User: The target is thioredoxin: MVHHVKDQGDLEAKLTEAGASLVVIDFFATWCGPCKIIAPKLEELSAEYPDVVFLKVDVDECEDIATDYNISAMPTFVFIKNKEKVESFSGASYDLLKEKVLKLK

The starting nanobody is: DVQLVESGGGLVQPGGSLRLSCAASGFTNPIDMYGWFRQAPGKEREFIGAIYLASGATYYEVSEKGRFTISRDNSKNTLYLQMNSLRPEDTAVYYCAAHVDMGGGLAKRYWGQGTLVTVSS

This is the structural model for those sequences.
């Protein structure tokens, strides 16, 4: 299940709860076509890999978070371990997303 | 190079109306959608709504339903935000944003500089 992040406090709590587990953050907007296309695939991936924490951040709802991560293109996927960004990429590529999850988990 | 320019802001009395414009220039990739946002003093920027340029279909945040209308002219070179029944809480800087299709399932967002709307008696 992909958790919809509500604010900076919610994000920090999820990162802390994840510990050493891989965290994948989907930065999206509701009026972003490619974001909508990949969203169901992200939900499928979250069900397939329950040991990975999947989060989503609406850049229009959480502008402060999006600014902190320098998001200017969507979708952007950010990969975090131990509260540190280990990788990111932009674009609605499910193959690349799954590849990175398998590599980094 | 690429620019989004808002215009039409100003001082208006409560209950009044304003029509904002957004003009795009310098874009080499196609603009897919425009969005309108506003930022009141001391608050986060909030999304108002968006329009798909190809179809003319619109999407609005629920809280703005009925007072604000997004449209485009037939030449497709200018988008509008019609704001009616304005209230002091609508005082904000209003921004146009565009999503540009970069290919490969990627949308890039560009921002205008904003136009100030002040609703005050």
């Amino acid at each position: 299940m992909v958790h919809h992040v509500k604010d900076q406090g919610d994000l920090e709590a999820k990162l802390t709860e994840a510990g050493a587990s891989l965290v994948v953050i989907d930065f999206f907007a509701t009026w972003c076509g490619p974001c909508k296309i990949i969203a169901p695939k992200l939900e499928e991936l979250s069900a397939e890999y329950p040991d990975v924490v999947f989060l989503k951040v609406d850049v229009d709802e959480c502008e402060d978070i999006a600014t902190d991560y320098n998001i200017s293109a969507m979708p952007t996927f950010v990969f975090i371990k131990n509260k540190e960004k280990v990788e990111s990429f932009s674009g609605a590529s499910y193959d690349l997303l799954k590849e990175k999850v398998l590599k980094l988990k | 190079d690429v620019q989004l320019v808002e215009s039409g802001g100003g001082l208006v009395q409560p209950g009044g109306s304003l029509r904002l414009s957004c003009a795009a220039s310098g874009f080499t990739n196609p603009i897919d959608m425009y969005g309108w946002f506003r930022q009141a003093p001391g608050k986060e920027r909030e999304f108002i709504g968006a329009i798909y340029l190809a179809s003319g279909a619109t999407y609005y945040e629920v809280s703005e339903k009925g007072r604000f209308t997004i449209s485009r002219d037939n030449s497709k070179n200018t988008l509008y935000l019609q704001m009616n029944s304005l209230r002091p809480e609508d005082t904000a800087v209003y921004y146009c944003a565009a999503h540009v299709d970069m290919g490969g399932g990627l949308a890039k967002r560009y921002w205008g500089q904003g136009t100030l709307v002040t609703v005050s008696s």

Reply: All structures and binding outcomes here are computed predictions, and none has been measured.

User: What does the swap A107P do in the binder's CDR3?

Reply: Ala107 has no assignable contacts, because the starting design cannot be placed reliably on the target. Proline comes out behind in the prediction, and the placement stays uncertain.

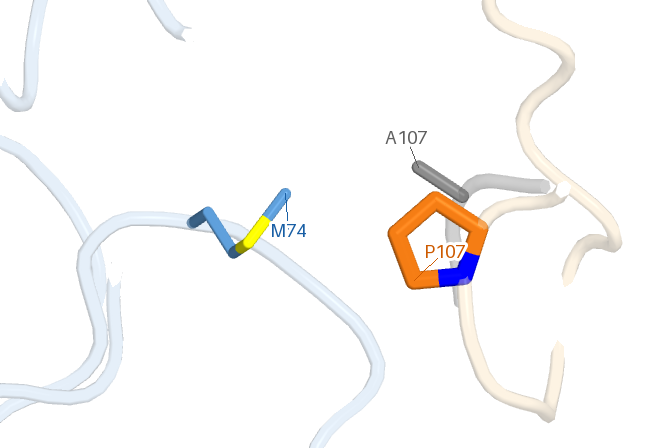
A107P near target Met74, with the old binder overlaid on the new pose, the old side chain gray, the new orange and the target blue. These views use one predicted model apiece and draw its polar contacts as dashes; the text follows the consensus of the predictions, so the two can differ.

User: And L106H, next door?

Reply: The partners of Leu106 are likewise unknown. Histidine is expected to reduce affinity relative to the start, with no dependable structure to explain why.

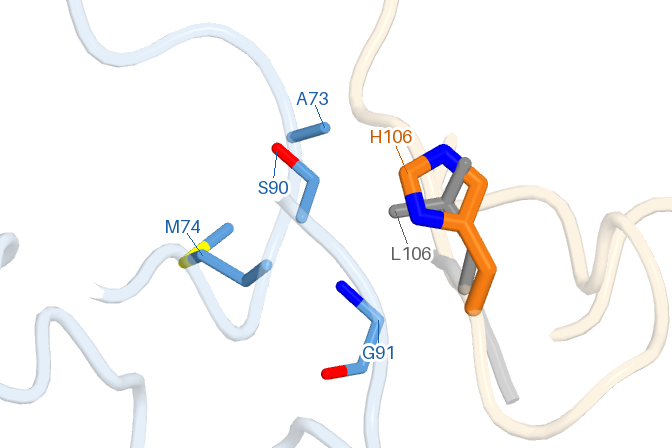
L106H beside target Ala73, Met74, Ser90 and Gly91.

User: What about Y59A+G104A+R109L?

Reply: This step replaces Tyr59 in CDR2 and Gly104 and Arg109 in CDR3, all without defined contacts. It is predicted to be damaging. The pose remains unresolved, and no single swap can be blamed.

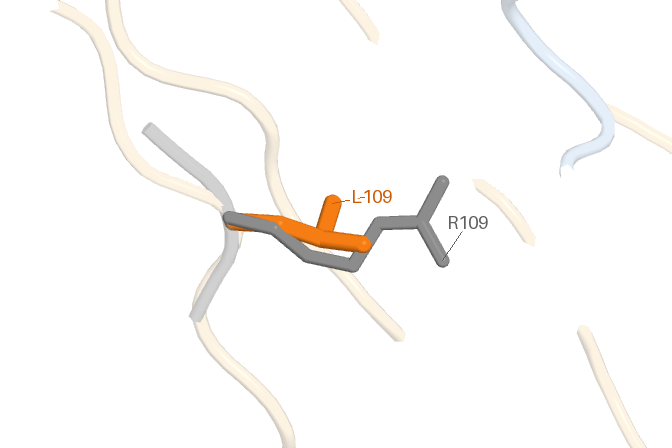
R109L, with the old binder overlaid on the new pose and no target residue near enough to draw.

User: How does L106W fare?

Reply: Leu106, still without known partners, becomes a larger aromatic residue. The variant falls behind the start in the prediction and finds no clear binding mode either.

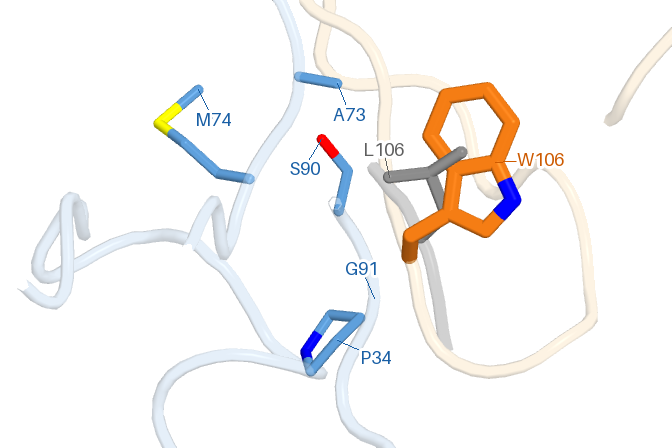
L106W among target Pro34, Ala73, Met74, Ser90 and Gly91.

User: And H99W+K108T+R109K?

Reply: What His99, Lys108 and Arg109 of CDR3 touch is uncertain. Replacing them together is predicted to destabilize the complex, for reasons the unsettled pose cannot reveal. The start remains the best design so far.

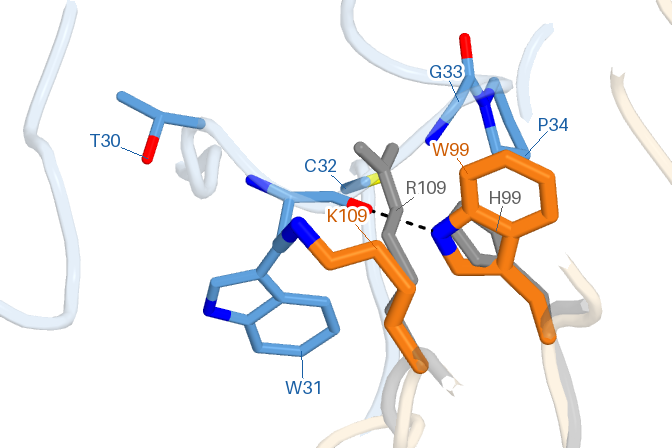
R109K and H99W with target Thr30 through Pro34, the old binder overlaid on the new pose.

User: What happens with Y34E?

Reply: Tyr34 lies in CDR1, with no established contacts. The modelled interface improves greatly, making this the best design so far. The binder now has a defined pose, in which Glu34 only grazes target Trp31. So slight a contact hardly explains the gain; perhaps removing the tyrosine ring makes room for that tryptophan.

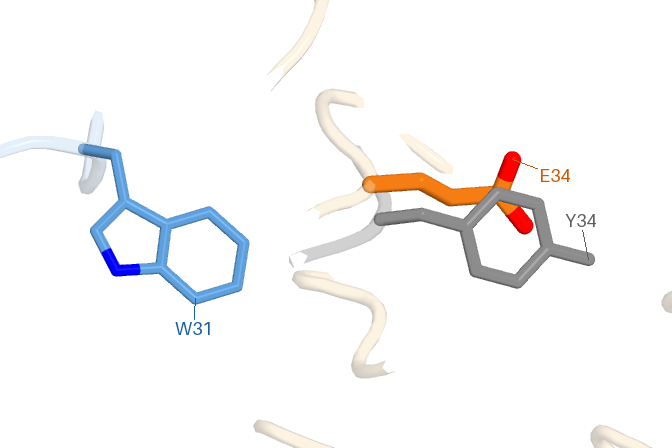
Y34E next to target Trp31.

User: With Glu34 kept, what does K108Q do?

Reply: Lys108 only brushes target Ser72 and Ala73. Glutamine is expected to enhance affinity substantially and is carried forward. Gln108 hydrogen-bonds to both the backbone and side chain of target Ser72, although binder Ala107 loses contact with target Pro34. A neutral amide, able to donate and accept hydrogen bonds, probably suits this serine better than a long, charged side chain.

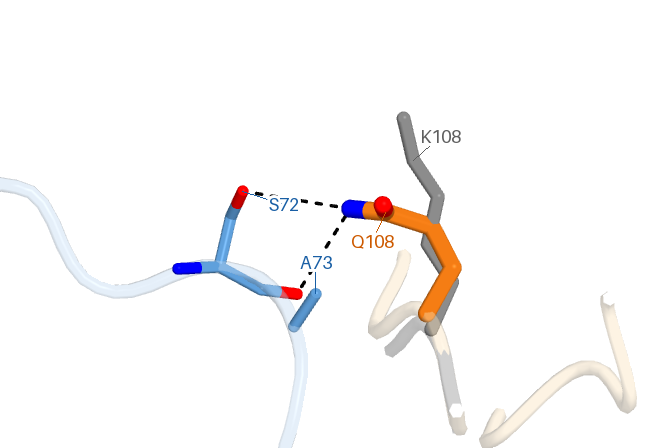
K108Q beside target Ser72 and Ala73.

User: What if L106A is added?

Reply: Leu106 rests against target Ala73, Ser90 and Gly91. Alanine is predicted to be tolerated, with essentially no change, so leucine stays. Ala106 keeps only the Ser90 contact, suggesting that the extra packing contributes little.

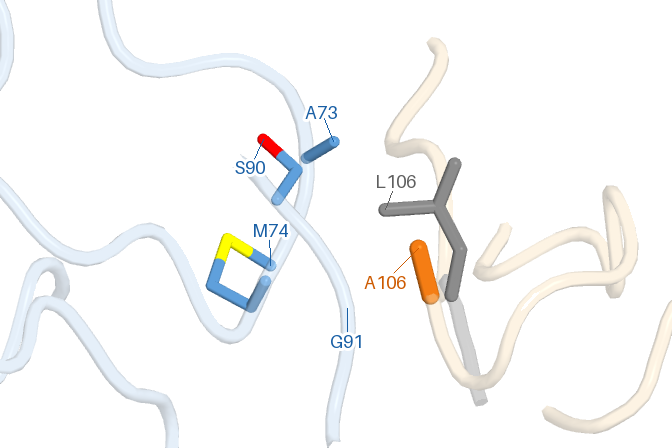
L106A with target Ala73, Met74, Ser90 and Gly91.

User: And A107W?

Reply: Ala107 shares a backbone hydrogen bond with target Met74. With tryptophan the modelled interface deteriorates sharply, and the binder loses its defined pose. The indole may be too bulky where the two backbones run so close.

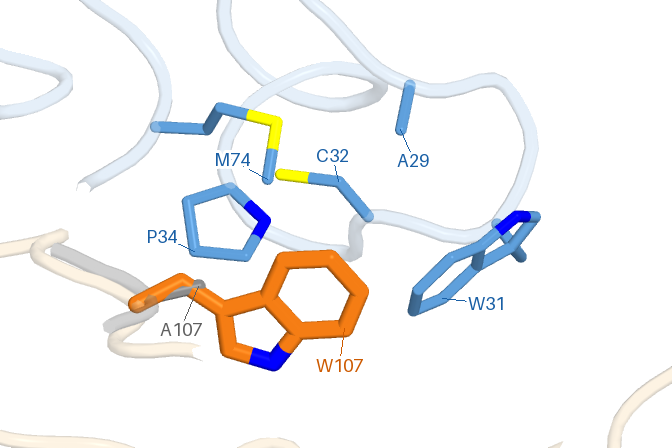
A107W among target Ala29, Trp31, Cys32, Pro34 and Met74.

User: How about E34W+L106N+R109N?

Reply: Glu34 skims target Trp31, and Leu106 meets target Ala73, Ser90 and Gly91. Arg109 lies against target Trp31 and Met74, forms a salt bridge with Asp60 and pairs backbones with Ser72. The combination comes out far behind in the prediction, with no trustworthy placement. Losing the arginine or restoring a ring at binder position 34 could each contribute.

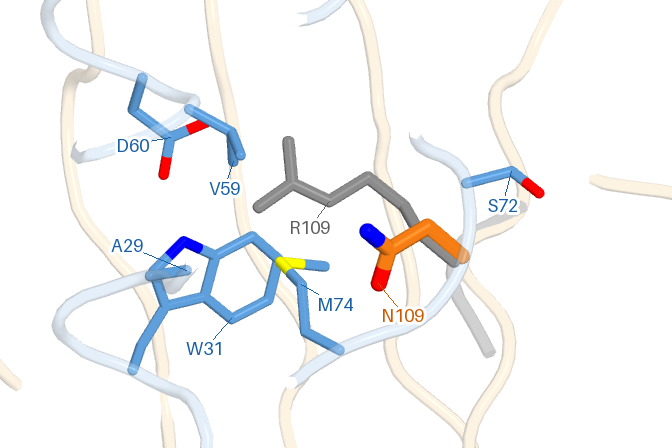
R109N overlaid on the earlier pose, near target Trp31, Asp60, Ser72 and Met74.

User: What does A50W+A97W+R109L give?

Reply: Ala50 in CDR2 and Ala97 in CDR3 both touch target Trp31, as does Arg109, which also bridges to target Asp60. This step is predicted to be severely damaging, and no reliable pose remains. The new indoles may fill the space the target's tryptophan needs, while leucine cannot form the salt bridge, but these effects cannot be separated.

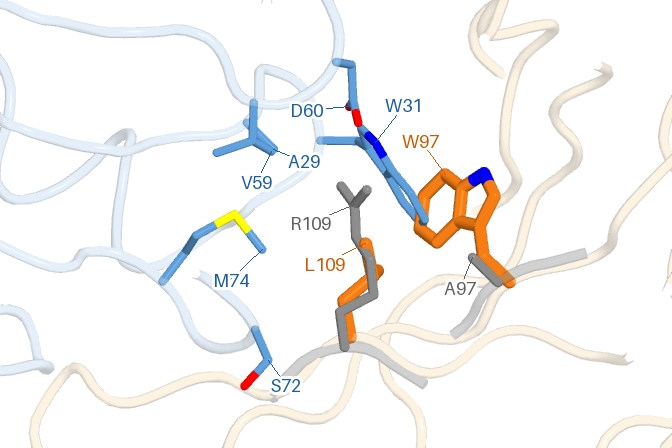
R109L and A97W overlaid on the earlier pose, near target Trp31, Asp60, Ser72 and Met74.

User: And H99W alone?

Reply: His99 hydrogen-bonds to the backbone of target Trp31 and nestles against Trp31, Cys32 and Met74. A large loss of affinity is expected. The binder can no longer be placed with confidence, plausibly because the larger ring does not fit this arrangement.

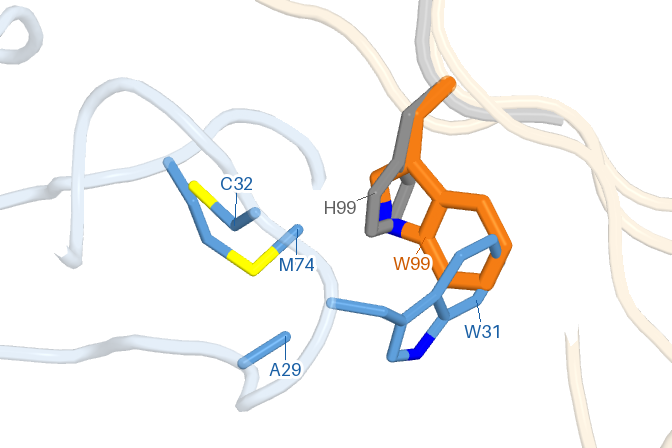
H99W overlaid on the earlier pose, with target Ala29, Trp31, Cys32 and Met74.

User: How does E34N+Q108F+R109Y compare?

Reply: Glu34 lightly touches target Trp31, Gln108 hydrogen-bonds to target Ser72, and Arg109 engages target Trp31, Asp60, Ser72 and Met74. The modelled interface deteriorates greatly, leaving no clear pose. Phenylalanine cannot make glutamine's side-chain hydrogen bonds and tyrosine lacks arginine's charge, so either swap could contribute.

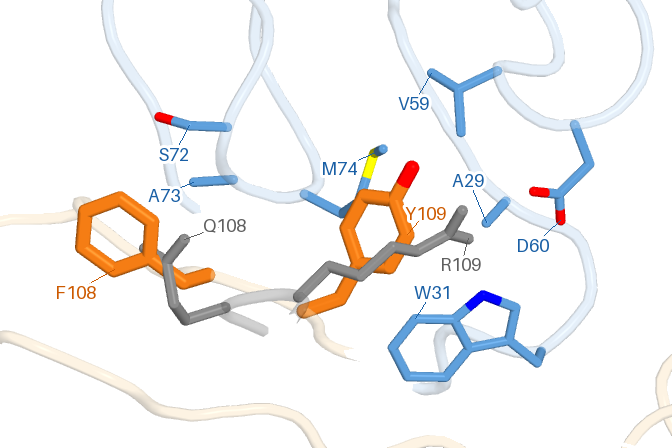
R109Y and Q108F near target Trp31, Asp60, Ser72, Ala73 and Met74.

User: What about A50R+H99W+G105Y?

Reply: Ala50 and His99 both contact target Trp31, while Gly105 in CDR3 makes a backbone hydrogen bond with target Ala92. The trio is predicted to destabilize the complex, so Y34E+K108Q remains the best design so far.

The pose shifts. Arg50 forms salt bridges with target Asp60 and Glu63, Trp99 meets target Trp31 and Ser72 through Met74, and Tyr105 keeps the backbone bond while leaning on target Gly91 and Ala92. However, framework Phe37 leaves target Trp31 and Asp60, and framework Arg45 loses its salt bridge to target Glu63. Those losses may outweigh the new contacts.

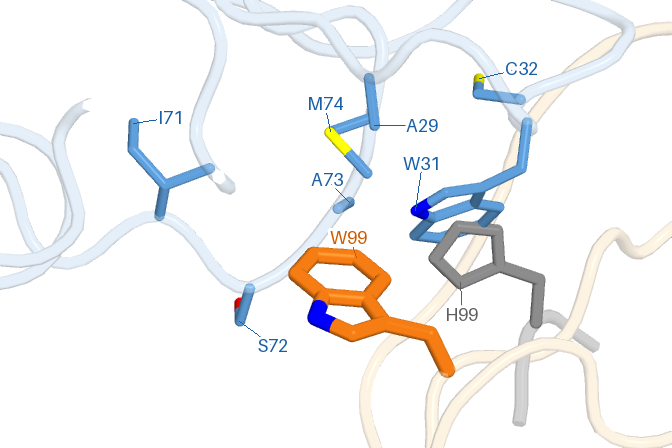
H99W among target Trp31, Cys32, Ser72, Ala73 and Met74.

User: And M33S+G104L+A107L?

Reply: Met33 in CDR1 sits against target Trp31, Gly104 grazes target Gly91 and Ala92, and Ala107 pairs backbones with target Met74. This step is predicted to be highly advantageous, and all three swaps are carried forward.

Leu107 keeps the backbone bond and reaches target Cys32 and Pro34, while Ser33 and Leu104 have the same partners as their predecessors. Binder Tyr52 now touches target Trp31 and hydrogen-bonds to its backbone, whereas binder His99 gives up its own bond there and its contact with target Met74. Gln108 also settles against target Ser72. Leucine's cover of a nonpolar patch and the rearrangement around the tryptophan may both help, but no single swap can take the credit.

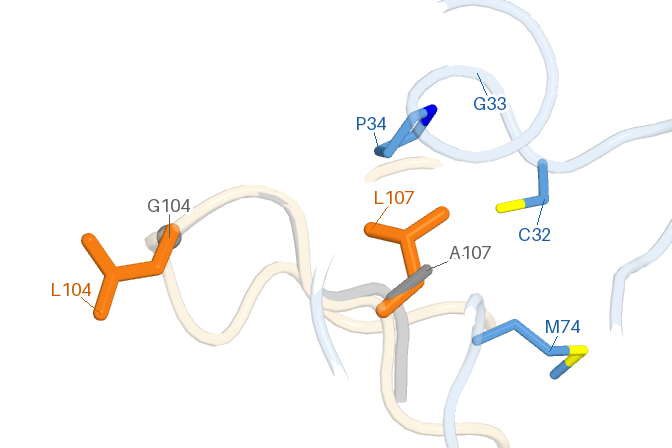
A107L and G104L with target Cys32, Gly33, Pro34 and Met74.

User: On that design, what does H99L do?

Reply: His99 now rests only against target Trp31. Leucine comes out behind in the prediction. It touches target Trp31 and Cys32, but binder Arg109 loses contact with that tryptophan, and binder Glu44 ends up near the similarly charged target Asp64. These indirect changes may account for the decline.

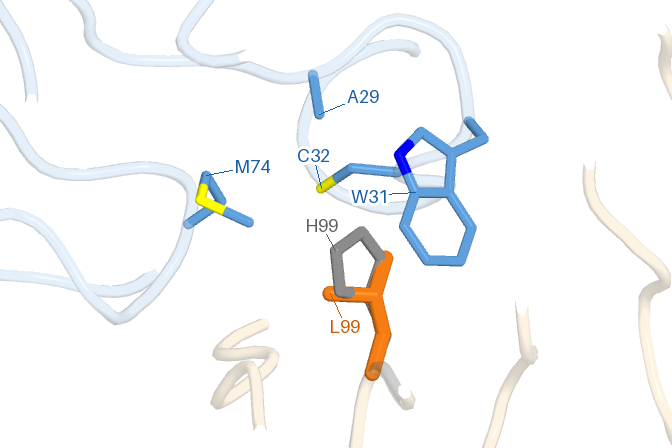
H99L beside target Ala29, Trp31, Cys32 and Met74.

User: What about R109I?

Reply: Arg109 still lies along target Trp31 and Met74, bridges to Asp60 and pairs backbones with Ser72. Isoleucine is expected to reduce affinity sharply. Ile109 retains the backbone bond and touches target Ser72, Ala73 and Met74, but both the salt bridge and the Trp31 contact disappear. This single swap suggests that the position needs arginine's reach and positive charge.

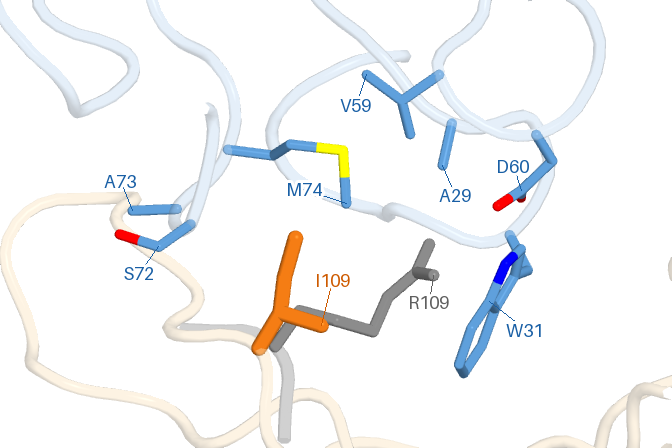
R109I near target Trp31, Asp60, Ser72, Ala73 and Met74.

User: And H99W in this background?

Reply: His99 again has target Trp31 as its only partner. Tryptophan is predicted to destabilize the complex severely, and the placement becomes uncertain. Since the histidine's hydrogen bond is already absent here, crowding seems the likelier cause.

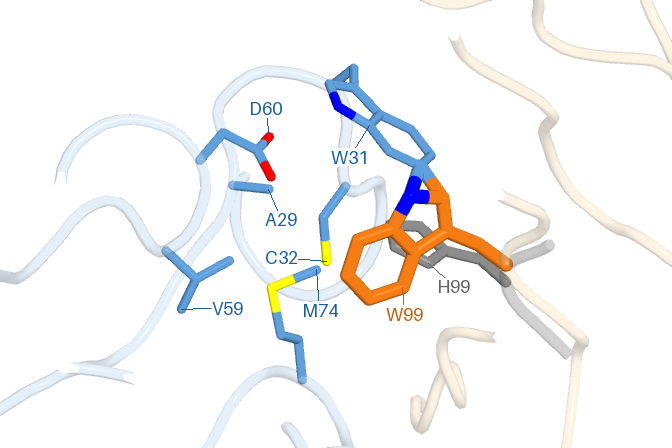
H99W among target Trp31, Cys32, Asp60 and Met74.

User: Which design is best overall, and what does this target want from a binder?

Reply: M33S+Y34E+G104L+A107L+K108Q is the best, coming out far ahead of the start in the prediction, with a confidently modelled interface. Its sequence is: DVQLVESGGGLVQPGGSLRLSCAASGFTNPIDSEGWFRQAPGKEREFIGAIYLASGATYYEVSEKGRFTISRDNSKNTLYLQMNSLRPEDTAVYYCAAHVDMGLGLLQRYWGQGTLVTVSS

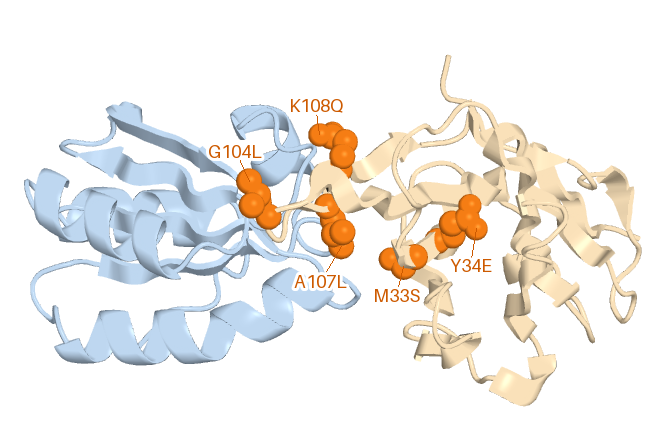
The final complex, with the target pale blue, the binder pale orange and the side chains that differ from the start as orange spheres.

The predictions favor a pocket for target Trp31, lined by the binder's small Ser33, Ala50 and Ala97 and the rings of Phe37, Phe47, Tyr52 and His99, with glutamate in place of tyrosine at position 34. Beside it, binder residues 105, 107 and 109 form backbone hydrogen bonds with target Ala92, Met74 and Ser72, respectively.

Along that stretch, they favor arginine at 109 to pair with target Asp60, and glutamine at 108 to hydrogen-bond with target Ser72. Leucine at 107 covers target Cys32 and Pro34, though its support comes from a combined step, while position 106 accepts leucine or alanine. Framework Arg45 adds a salt bridge to target Glu63.

They disfavor giving up Arg109, replacing His99 with leucine or tryptophan, and placing tryptophan at 107. Large rings at binder positions 34, 50 and 97 also look best avoided, although 50 and 97 change only alongside other swaps.